User: The target is the damage-inducible protein DinB from Alicyclobacillus.

Target sequence: MERSTYDWVRQSRSVLLDFCAELKPEDLTRQLGGFGWSSVRNTLIHMAECYSAWLGSFLLDRTKNPFMTNDELGLIDLDGVRRQFEVVDDLVNDFFNEFGSGMTQPITRTIPWRESEVLTASPRQLFMHSITHEFHHKGQVVSMMRQMGYVPPDTDLLRTN

Starting nanobody, numbered sequentially along the chain: EVKLVESGGGLVQPGGSLRLSCAASGSIFSELVVGWYRQTPGKQRDLVADINVYLRIFYGDSVKGRFTISRDNTKNTVYLQMNSLKPEDTAVYYCYGKTDWDDEYWGQGTQVTVSS

In silico complex, binder last:
Amino acid sequence: MERSTYDWVRQSRSVLLDFCAELKPEDLTRQLGGFGWSSVRNTLIHMAECYSAWLGSFLLDRTKNPFMTNDELGLIDLDGVRRQFEVVDDLVNDFFNEFGSGMTQPITRTIPWRESEVLTASPRQLFMHSITHEFHHKGQVVSMMRQMGYVPPDTDLLRTN
Amino acid sequence: EVKLVESGGGLVQPGGSLRLSCAASGSIFSELVVGWYRQTPGKQRDLVADINVYLRIFYGDSVKGRFTISRDNTKNTVYLQMNSLKPEDTAVYYCYGKTDWDDEYWGQGTQVTVSS
């Protein structure tokens, strides 16, 4: 798993976030049923928090609580979303620096934000989990935008490089 | 695997109240978006309400102000308090759960009938 694969993820994300600047401010936070995370803003932060949880907390051991509170999330605007993904970019850089030579070596530990759950996974599995999770929820964000009457951009990884 | 079992349906007069419960088996309940759909014969299921892992709630427009959803993660249970019931609320009510990856779980349904 090469560092350059994350550049493709970032380029797709950048297209999506640039389009979010074109949404009406009330549509960024509009609650929509059936999506689990309710709004575009909440889903975007959830996408970032998956990296914070698995890379920042589980692998790099920087916190036991990688998630925003509801009050903190309620204060987040688009600039806040961009800043959260900048923190994620720094975490991904640190992940490659720390685990680049041990990508396939399994790690067994208690999940820091879950009281008794033990997980065995390699750094490569957790990085792939975080990427595929982001793209899963990117699909939901695009669907939310369509429900609100927008024509979202093409975020296909093969078309955003 | 998650199994969802509804209870609390029945016959009630217009203006009355019912409380639906849905008990979940399995260890992942606290990780689910949970909620309720309802279906009348010949129509698709409509979202009534859901509540996510951070207790954020969505209500369908036709039930806002009359229905209240809640969850108790220690009992693996989601509740729907239905007040000011109308004949239009007559339906089969399905408990619903969804993982962060859109794996869906459905209960068997419970009939709610609002008539004099």
């Amino acid at each position: 798993m090469e560092r350059s694969t994350y550049d493709w993820v970032r380029q797709s994300r950048s297209v999506l976030l640039d389009f979010c600047a074109e949404l009406k401010p009330e549509d960024l936070t509009r609650q929509l049923g059936g999506f689990g995370w309710s709004s575009v803003r909440n889903t975007l932060i959830h996408m970032a928090e998956c990296y914070s949880a698995w890379l920042g907390s589980f692998l790099l051991d920087r916190t036991k609580n990688p998630f925003m509170t509801n009050d903190e999330l309620g204060l987040i605007d688009l600039d806040g979303v961009r800043r959260q993904f900048e923190v994620v970019d720094d975490l991904v850089n640190d992940f490659f620096n720390e685990f680049g030579s041990g990508m396939t070596q399994p790690i067994t530990r208690t999940i820091p934000w879950r009281e008794s759950e033990v997980l065995t996974a390699s750094p490569r599995q957790l990085f792939m989990h975080s990427i595929t999770h982001e793209f899963h929820h990117k699909g939901q964000v695009v669907s939310m935008m369509r429900q609100m009457g927008y024509v979202p951009p093409d975020t296909d990884l093969l078309r955003t490089n | 695997e998650v199994k969802l079992v509804e209870s609390g349906g029945g016959l009630v007069q217009p203006g009355g109240s019912l409380r639906l419960s849905c008990a979940a088996s399995g260890s992942i309940f606290s990780e689910l978006v949970v909620g309720w759909y309802r279906q009348t014969p010949g129509k698709q299921r409509d979202l009534v309400a859901d509540i996510n892992v951070y207790l954020r709630i969505f209500y369908g427009d036709s039930v806002k102000g009359r229905f209240t959803i809640s969850r108790d993660n220690t009992k693996n249970t989601v509740y729907l308090q239905m007040n000011s019931l109308k004949p239009e609320d007559t339906a089969v009510y399905y408990c619903y759960g969804k993982t962060d990856w859109d794996d869906e779980y459905w209960g068997q349904g419970t009939q709610v009938t609002v008539s004099s």

All structures and outcomes here are computed predictions rather than measurements.

What does Asp100Gln in the binder's CDR3 do?

Model: It is predicted to diminish binding greatly. In the starting design, which remains the reference, Asp100 rests against target His46 and hydrogen-bonds to the target's Trp37, His46, His133 and His137. Glutamine is longer and uncharged, which may spoil that fit, but the mutant has no reliable bound pose to inspect.

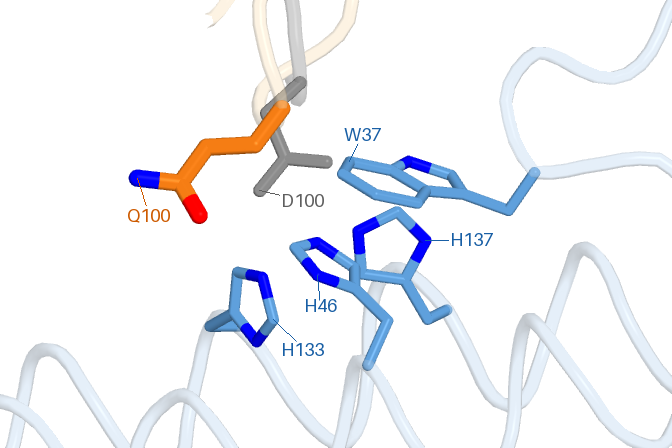
Asp100Gln is shown with the old side chain in gray, the new one in orange, and target Trp37, His46, His133 and His137 in blue. In every panel, a dashed line is a polar contact in that particular model; the discussion ignores those that don't recur across predictions.

User: What about Asn52Phe in CDR2?

Model: This mutant is predicted to bind more weakly. Asn52 hydrogen-bonds to the backbone of target Gly36, whereas phenylalanine leans on target Trp37 and the pose shifts. Binder Arg56 trades its hydrogen bond to target Asn70 for a salt bridge with Glu49, while binder Val33 and Leu47 lose their packing against target Gly36 and Gly33. The ring may be too bulky for the original seating.

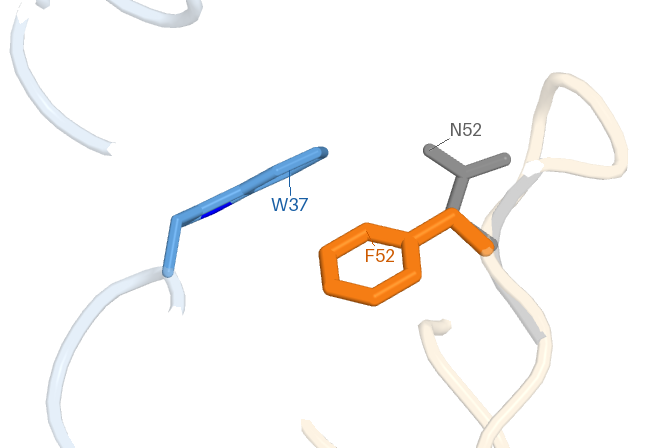
Asn52Phe appears beside target Trp37, with the old binder laid onto the new pose.

User: And Val33Arg in CDR1 together with Asp100Tyr?

Model: The pair is predicted to diminish binding sharply, and the mutant cannot be placed with confidence. It replaces both the valine lying against target Gly36 and the aspartate that engages the target's histidines, so this mutant alone cannot apportion the loss.

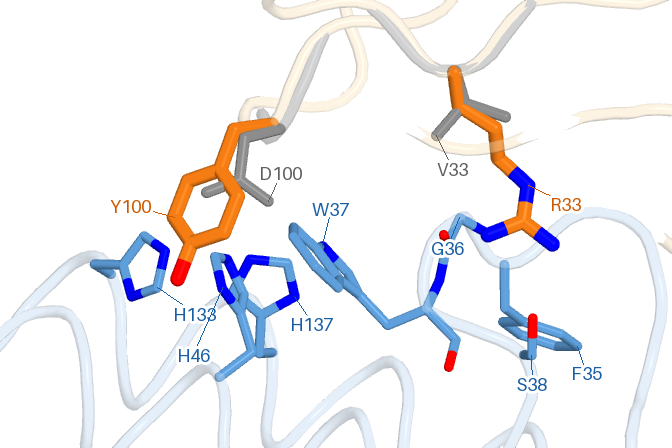
Val33Arg and Asp100Tyr are laid onto the earlier pose, near target Phe35 to Ser38, His46, His133 and His137.

User: How does Lys98His in CDR3 fare?

Model: It is predicted to bind more weakly. Lys98 hydrogen-bonds to the backbone of target Gly34, while the shorter histidine only grazes Gly34 and Gly36. Binder Asp100 also goes from hydrogen-bonding with target Trp37 to simply resting against it, so the cost may partly lie there.

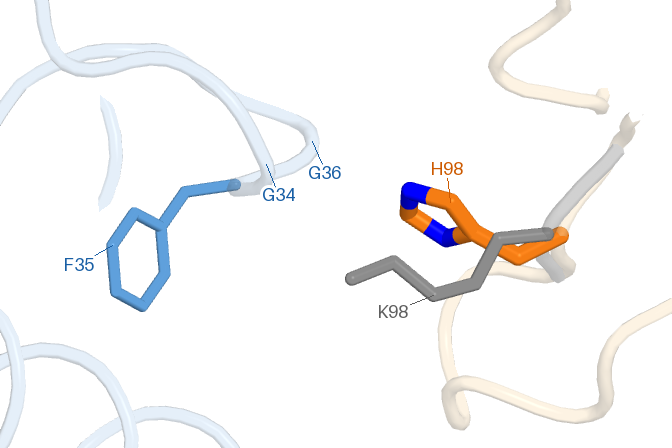
Lys98His is shown with target Gly34, Phe35 and Gly36.

User: What happens with Phe58Ala in CDR2?

Model: The substitution is predicted to diminish binding. The phenylalanine ring covers Leu32 and Gly33 in a target loop, and alanine makes no lasting contact with the target. A methyl group is probably too small to bury that surface.

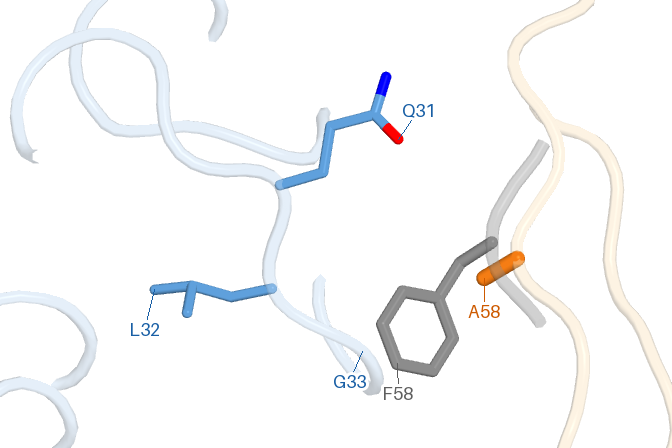
Phe58Ala is shown with target Gln31, Leu32 and Gly33.

User: And Phe58Arg?

Model: This mutant is predicted to bind far more weakly. Arginine only brushes target Gly33 and Gly34, and binder Val33 and Leu47 lose their packing on the same loop. A flexible, charged side chain seems a poor replacement for a flat, nonpolar ring here.

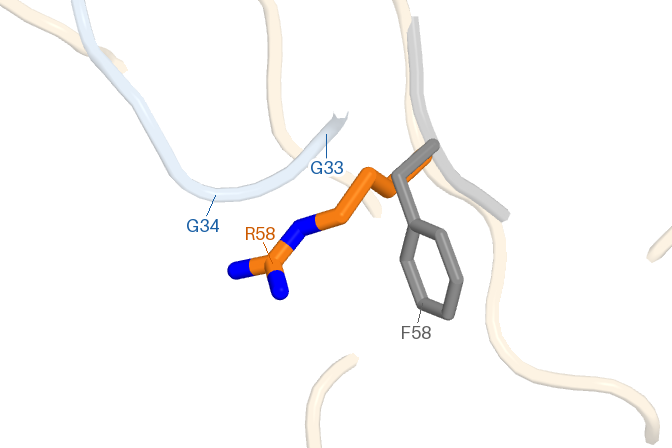
Phe58Arg appears near target Gly33 and Gly34, with the old binder laid onto the new pose.

User: What does Asp100Val do?

Model: It is predicted to diminish binding severely, leaving no dependable pose. Valine is close to aspartate in size, but its branched, nonpolar side chain cannot hydrogen-bond to the target's Trp37 or histidines. Being small is apparently not enough.

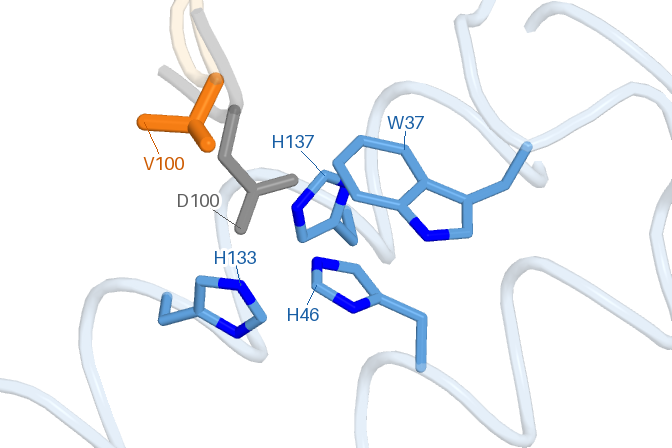
Asp100Val is shown among target Trp37, His46, His133 and His137.

User: What about Arg56Ile in CDR2?

Model: This mutant is predicted to bind more tightly and becomes the reference. Arginine hydrogen-bonds to target Asn70 and lies against Asn70 and Leu73, whereas isoleucine settles against target Trp37. Nonpolar packing may be worth more here than a hydrogen bond from a long, charged side chain that is costly to immobilize and strip of water.

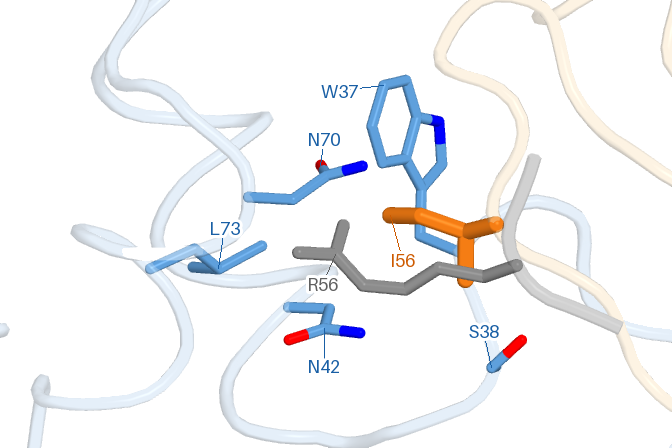
Arg56Ile is shown with target Trp37, Ser38, Asn42, Asn70 and Leu73.

User: How does Trp101Ser in CDR3 compare with that reference?

Model: It is predicted to bind much more weakly. Tryptophan spreads across His129, Thr132, His133 and His136 on a target helix, while serine scarcely reaches His136. The loss of that broad buried surface is the likely cause.

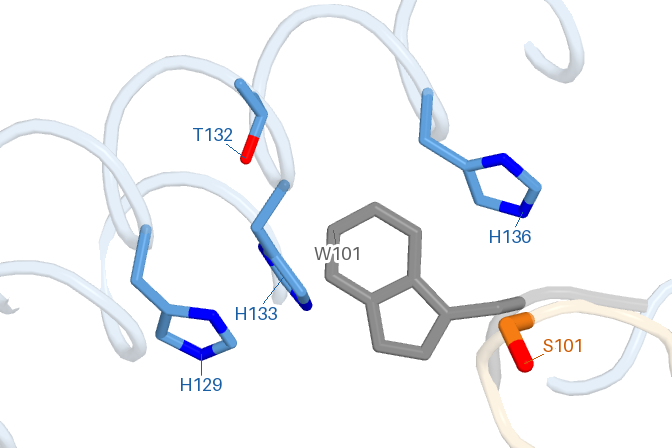
Trp101Ser is shown against target His129, Thr132, His133 and His136.

User: And Asp100Tyr without a change at position 33?

Model: It is predicted to diminish binding greatly, with no trustworthy pose. The large ring probably cannot fit where aspartate bonds to the target's histidines. This substitution could therefore account for the earlier double mutant's result, though the effect of Val33Arg remains unknown.

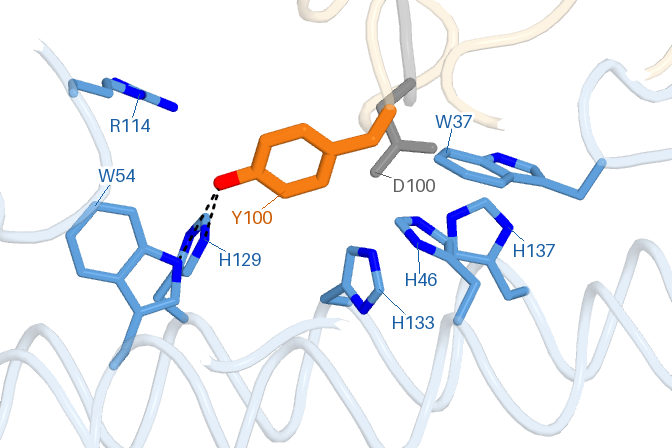
Asp100Tyr is shown with target Trp37, His46, Trp54, Arg114, His129, His133 and His137.

User: What do Asn52Asp and Ile57Leu, both in CDR2, do together?

Model: They are predicted to diminish binding. Asp52 loses the hydrogen bond to the backbone of target Gly36 and only skims Gly36 to Ser38. Leu57 gains a backbone hydrogen bond to target Gln31, and binder Val53 and Tyr54 gain packing on target Trp37 and Leu73, respectively. Losing asparagine's hydrogen-bond donor may outweigh those gains, but neither substitution is tested alone.

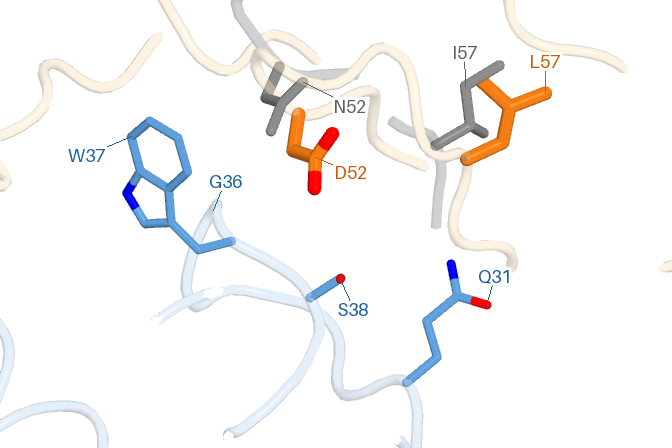
Asn52Asp and Ile57Leu are shown with target Gln31, Gly36, Trp37 and Ser38.

User: What about Tyr54Arg in CDR2?

Model: It is predicted to boost binding, and joins Arg56Ile in the reference. Arginine keeps tyrosine's packing on target Trp37 and its backbone hydrogen bond to Asn70. It adds a salt bridge with target Glu49, packing on Leu73, and hydrogen bonds to Asn70 and the Met68 backbone. Its reach and positive charge appear well matched to this patch. Nearby, binder Val53 gains contact with target Trp37, and the backbone of binder Ile57 bonds to target Gln31.

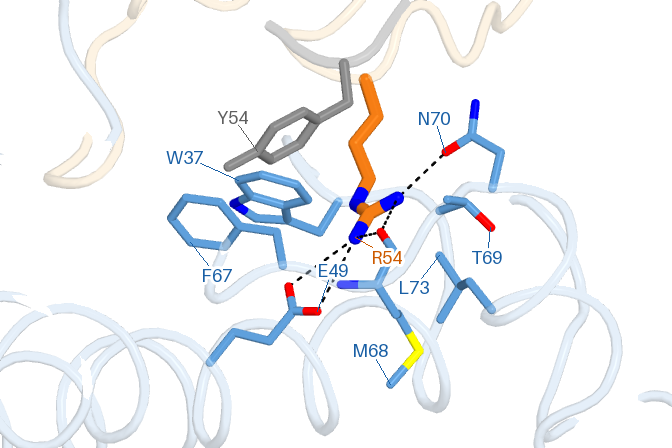
Tyr54Arg is shown with target Trp37, Glu49, Met68, Asn70 and Leu73.

User: How does Asp100Lys fare?

Model: The mutant is predicted to bind far more weakly, and its placement is uncertain. Lysine reverses the charge and lengthens the side chain, and either change could disrupt the bonds to the target's Trp37 and histidines.

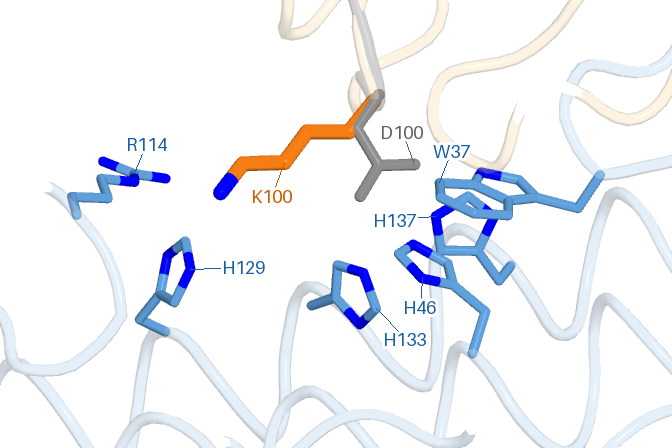
Asp100Lys is shown with target Trp37, His46, Arg114, His129, His133 and His137.

User: And Asp100Thr?

Model: It too is predicted to diminish binding sharply. Threonine keeps a hydrogen bond to target His137 and a backbone bond to His136, but loses those to Trp37, His46 and His133. The contacts just gained by binder Val53 and Ile57 also disappear. A hydroxyl seems able to do only part of the carboxylate's job.

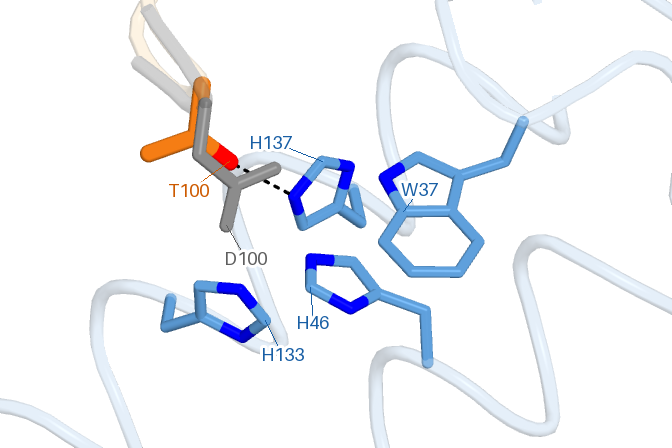
Asp100Thr is shown among target Trp37, His46, His133 and His137.

User: What does Val53Ile in CDR2 do?

Model: Predicted binding is about the same, so the reference keeps valine. Valine rests against target Trp37, while isoleucine, although larger, makes only glancing contact. That packing probably contributes little.

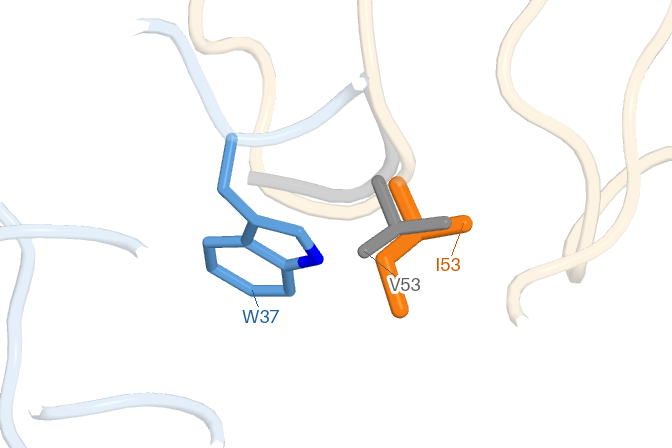
Val53Ile is shown beside target Trp37.

User: What about Val53Pro with Lys98Met?

Model: The pair is predicted to leave binding essentially unchanged and is not carried forward. Proline has no persistent target contact, and methionine merely grazes target Gly34 and Gly36, without lysine's hydrogen bond. Unless the substitutions offset each other, that bond is dispensable, so its loss alone may not explain Lys98His.

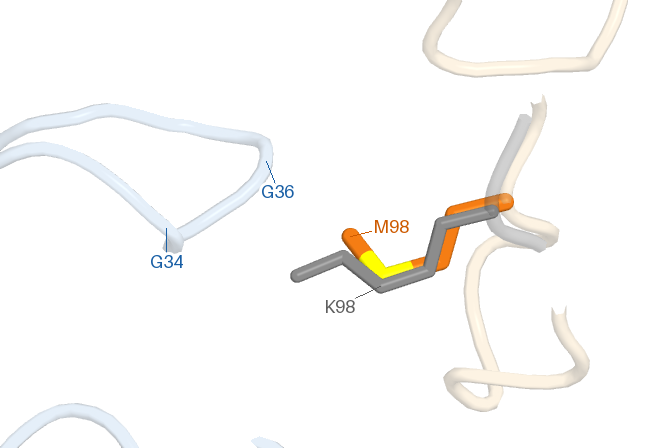
Lys98Met is shown with target Gly34 and Gly36.

User: And Ile57Asn?

Model: This mutant is predicted to bind about as tightly as the reference, which keeps isoleucine. The backbone hydrogen bond to target Gln31 fades to a faint contact, suggesting that neither this bond nor the side chain matters much.

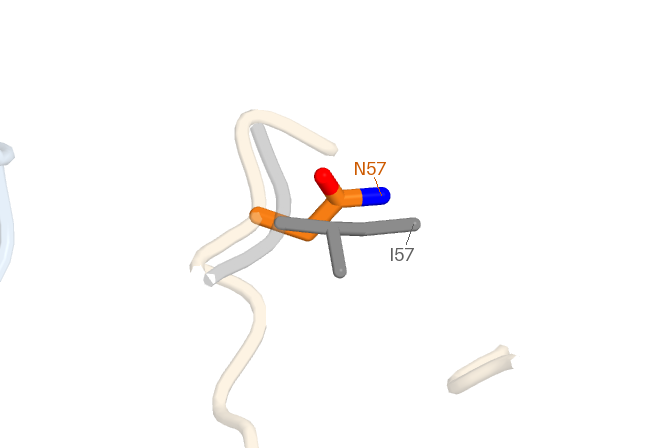
Ile57Asn is shown with no target residue close enough to be drawn.

User: What happens with Val33Leu and Ile56Phe together?

Model: They are predicted to boost binding, and both enter the reference. Leu33 keeps valine's contact with target Gly36 and extends to Gly34. Ile56 by now only brushes target Gln31, Ser38 and Asn42, whereas phenylalanine packs against these and Leu73. Binder Asp50 gains a hydrogen bond to the backbone of target Gly34, and binder Glu31 is no longer close to the like charge of target Glu117. Hydrogen bonds from binder Ile57 to target Gln31 and from binder Asp102 to target His136 are lost. The larger nonpolar side chains plausibly fill the interface better, but neither can be credited separately.

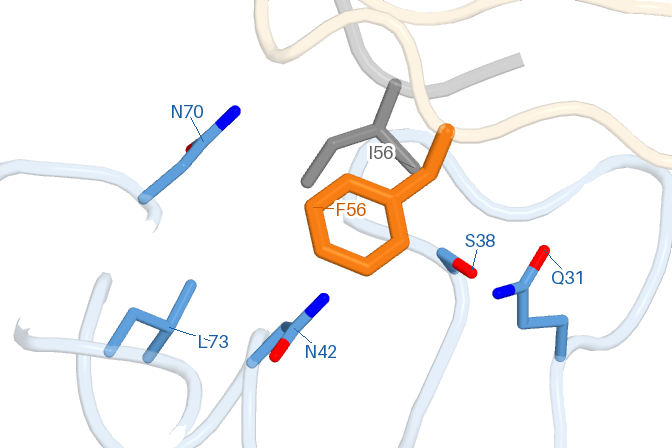
Ile56Phe is shown with target Gln31, Ser38, Asn42, Asn70 and Leu73.

User: Which design is best overall?

Model: The one carrying Val33Leu, Tyr54Arg and Arg56Phe relative to the start. It is predicted to bind far more tightly than the starting nanobody, with a confidently modelled interface.

Its sequence is: EVKLVESGGGLVQPGGSLRLSCAASGSIFSELLVGWYRQTPGKQRDLVADINVRLFIFYGDSVKGRFTISRDNTKNTVYLQMNSLKPEDTAVYYCYGKTDWDDEYWGQGTQVTVSS

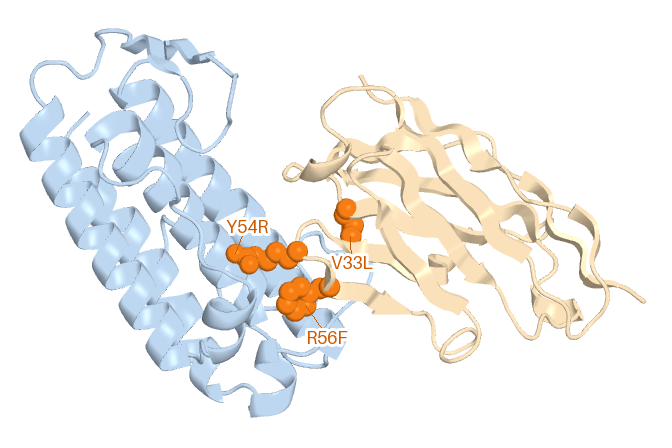
The whole final complex is shown with the target in pale blue, the binder in pale orange, and the side chains that differ from the start as orange spheres.

User: What does this target want from a binder?

Model: The predictions favor keeping Asp100 and Trp101 in CDR3 against the target's histidine-rich helices, the first as a short carboxylate for hydrogen bonding and the second as a broad aromatic surface. Along the target loop from Leu32 to Gly36, they favor the binder's Phe58 ring and Asn52 amide.

The predicted gains come from a long, positive side chain at binder position 54, reaching target Glu49, and a nonpolar one at 56, with the best design pairing Phe56 with Leu33. Binder positions 53 and 57 appear tolerant, and 98 accepts methionine, at least alongside Pro53.

The predictions argue against replacing Asp100, shrinking Trp101, putting a small or positively charged residue at 58, or placing a bulky ring at 52 or histidine at 98. Aspartate at 52 is also suspect, although it appears only together with Ile57Leu.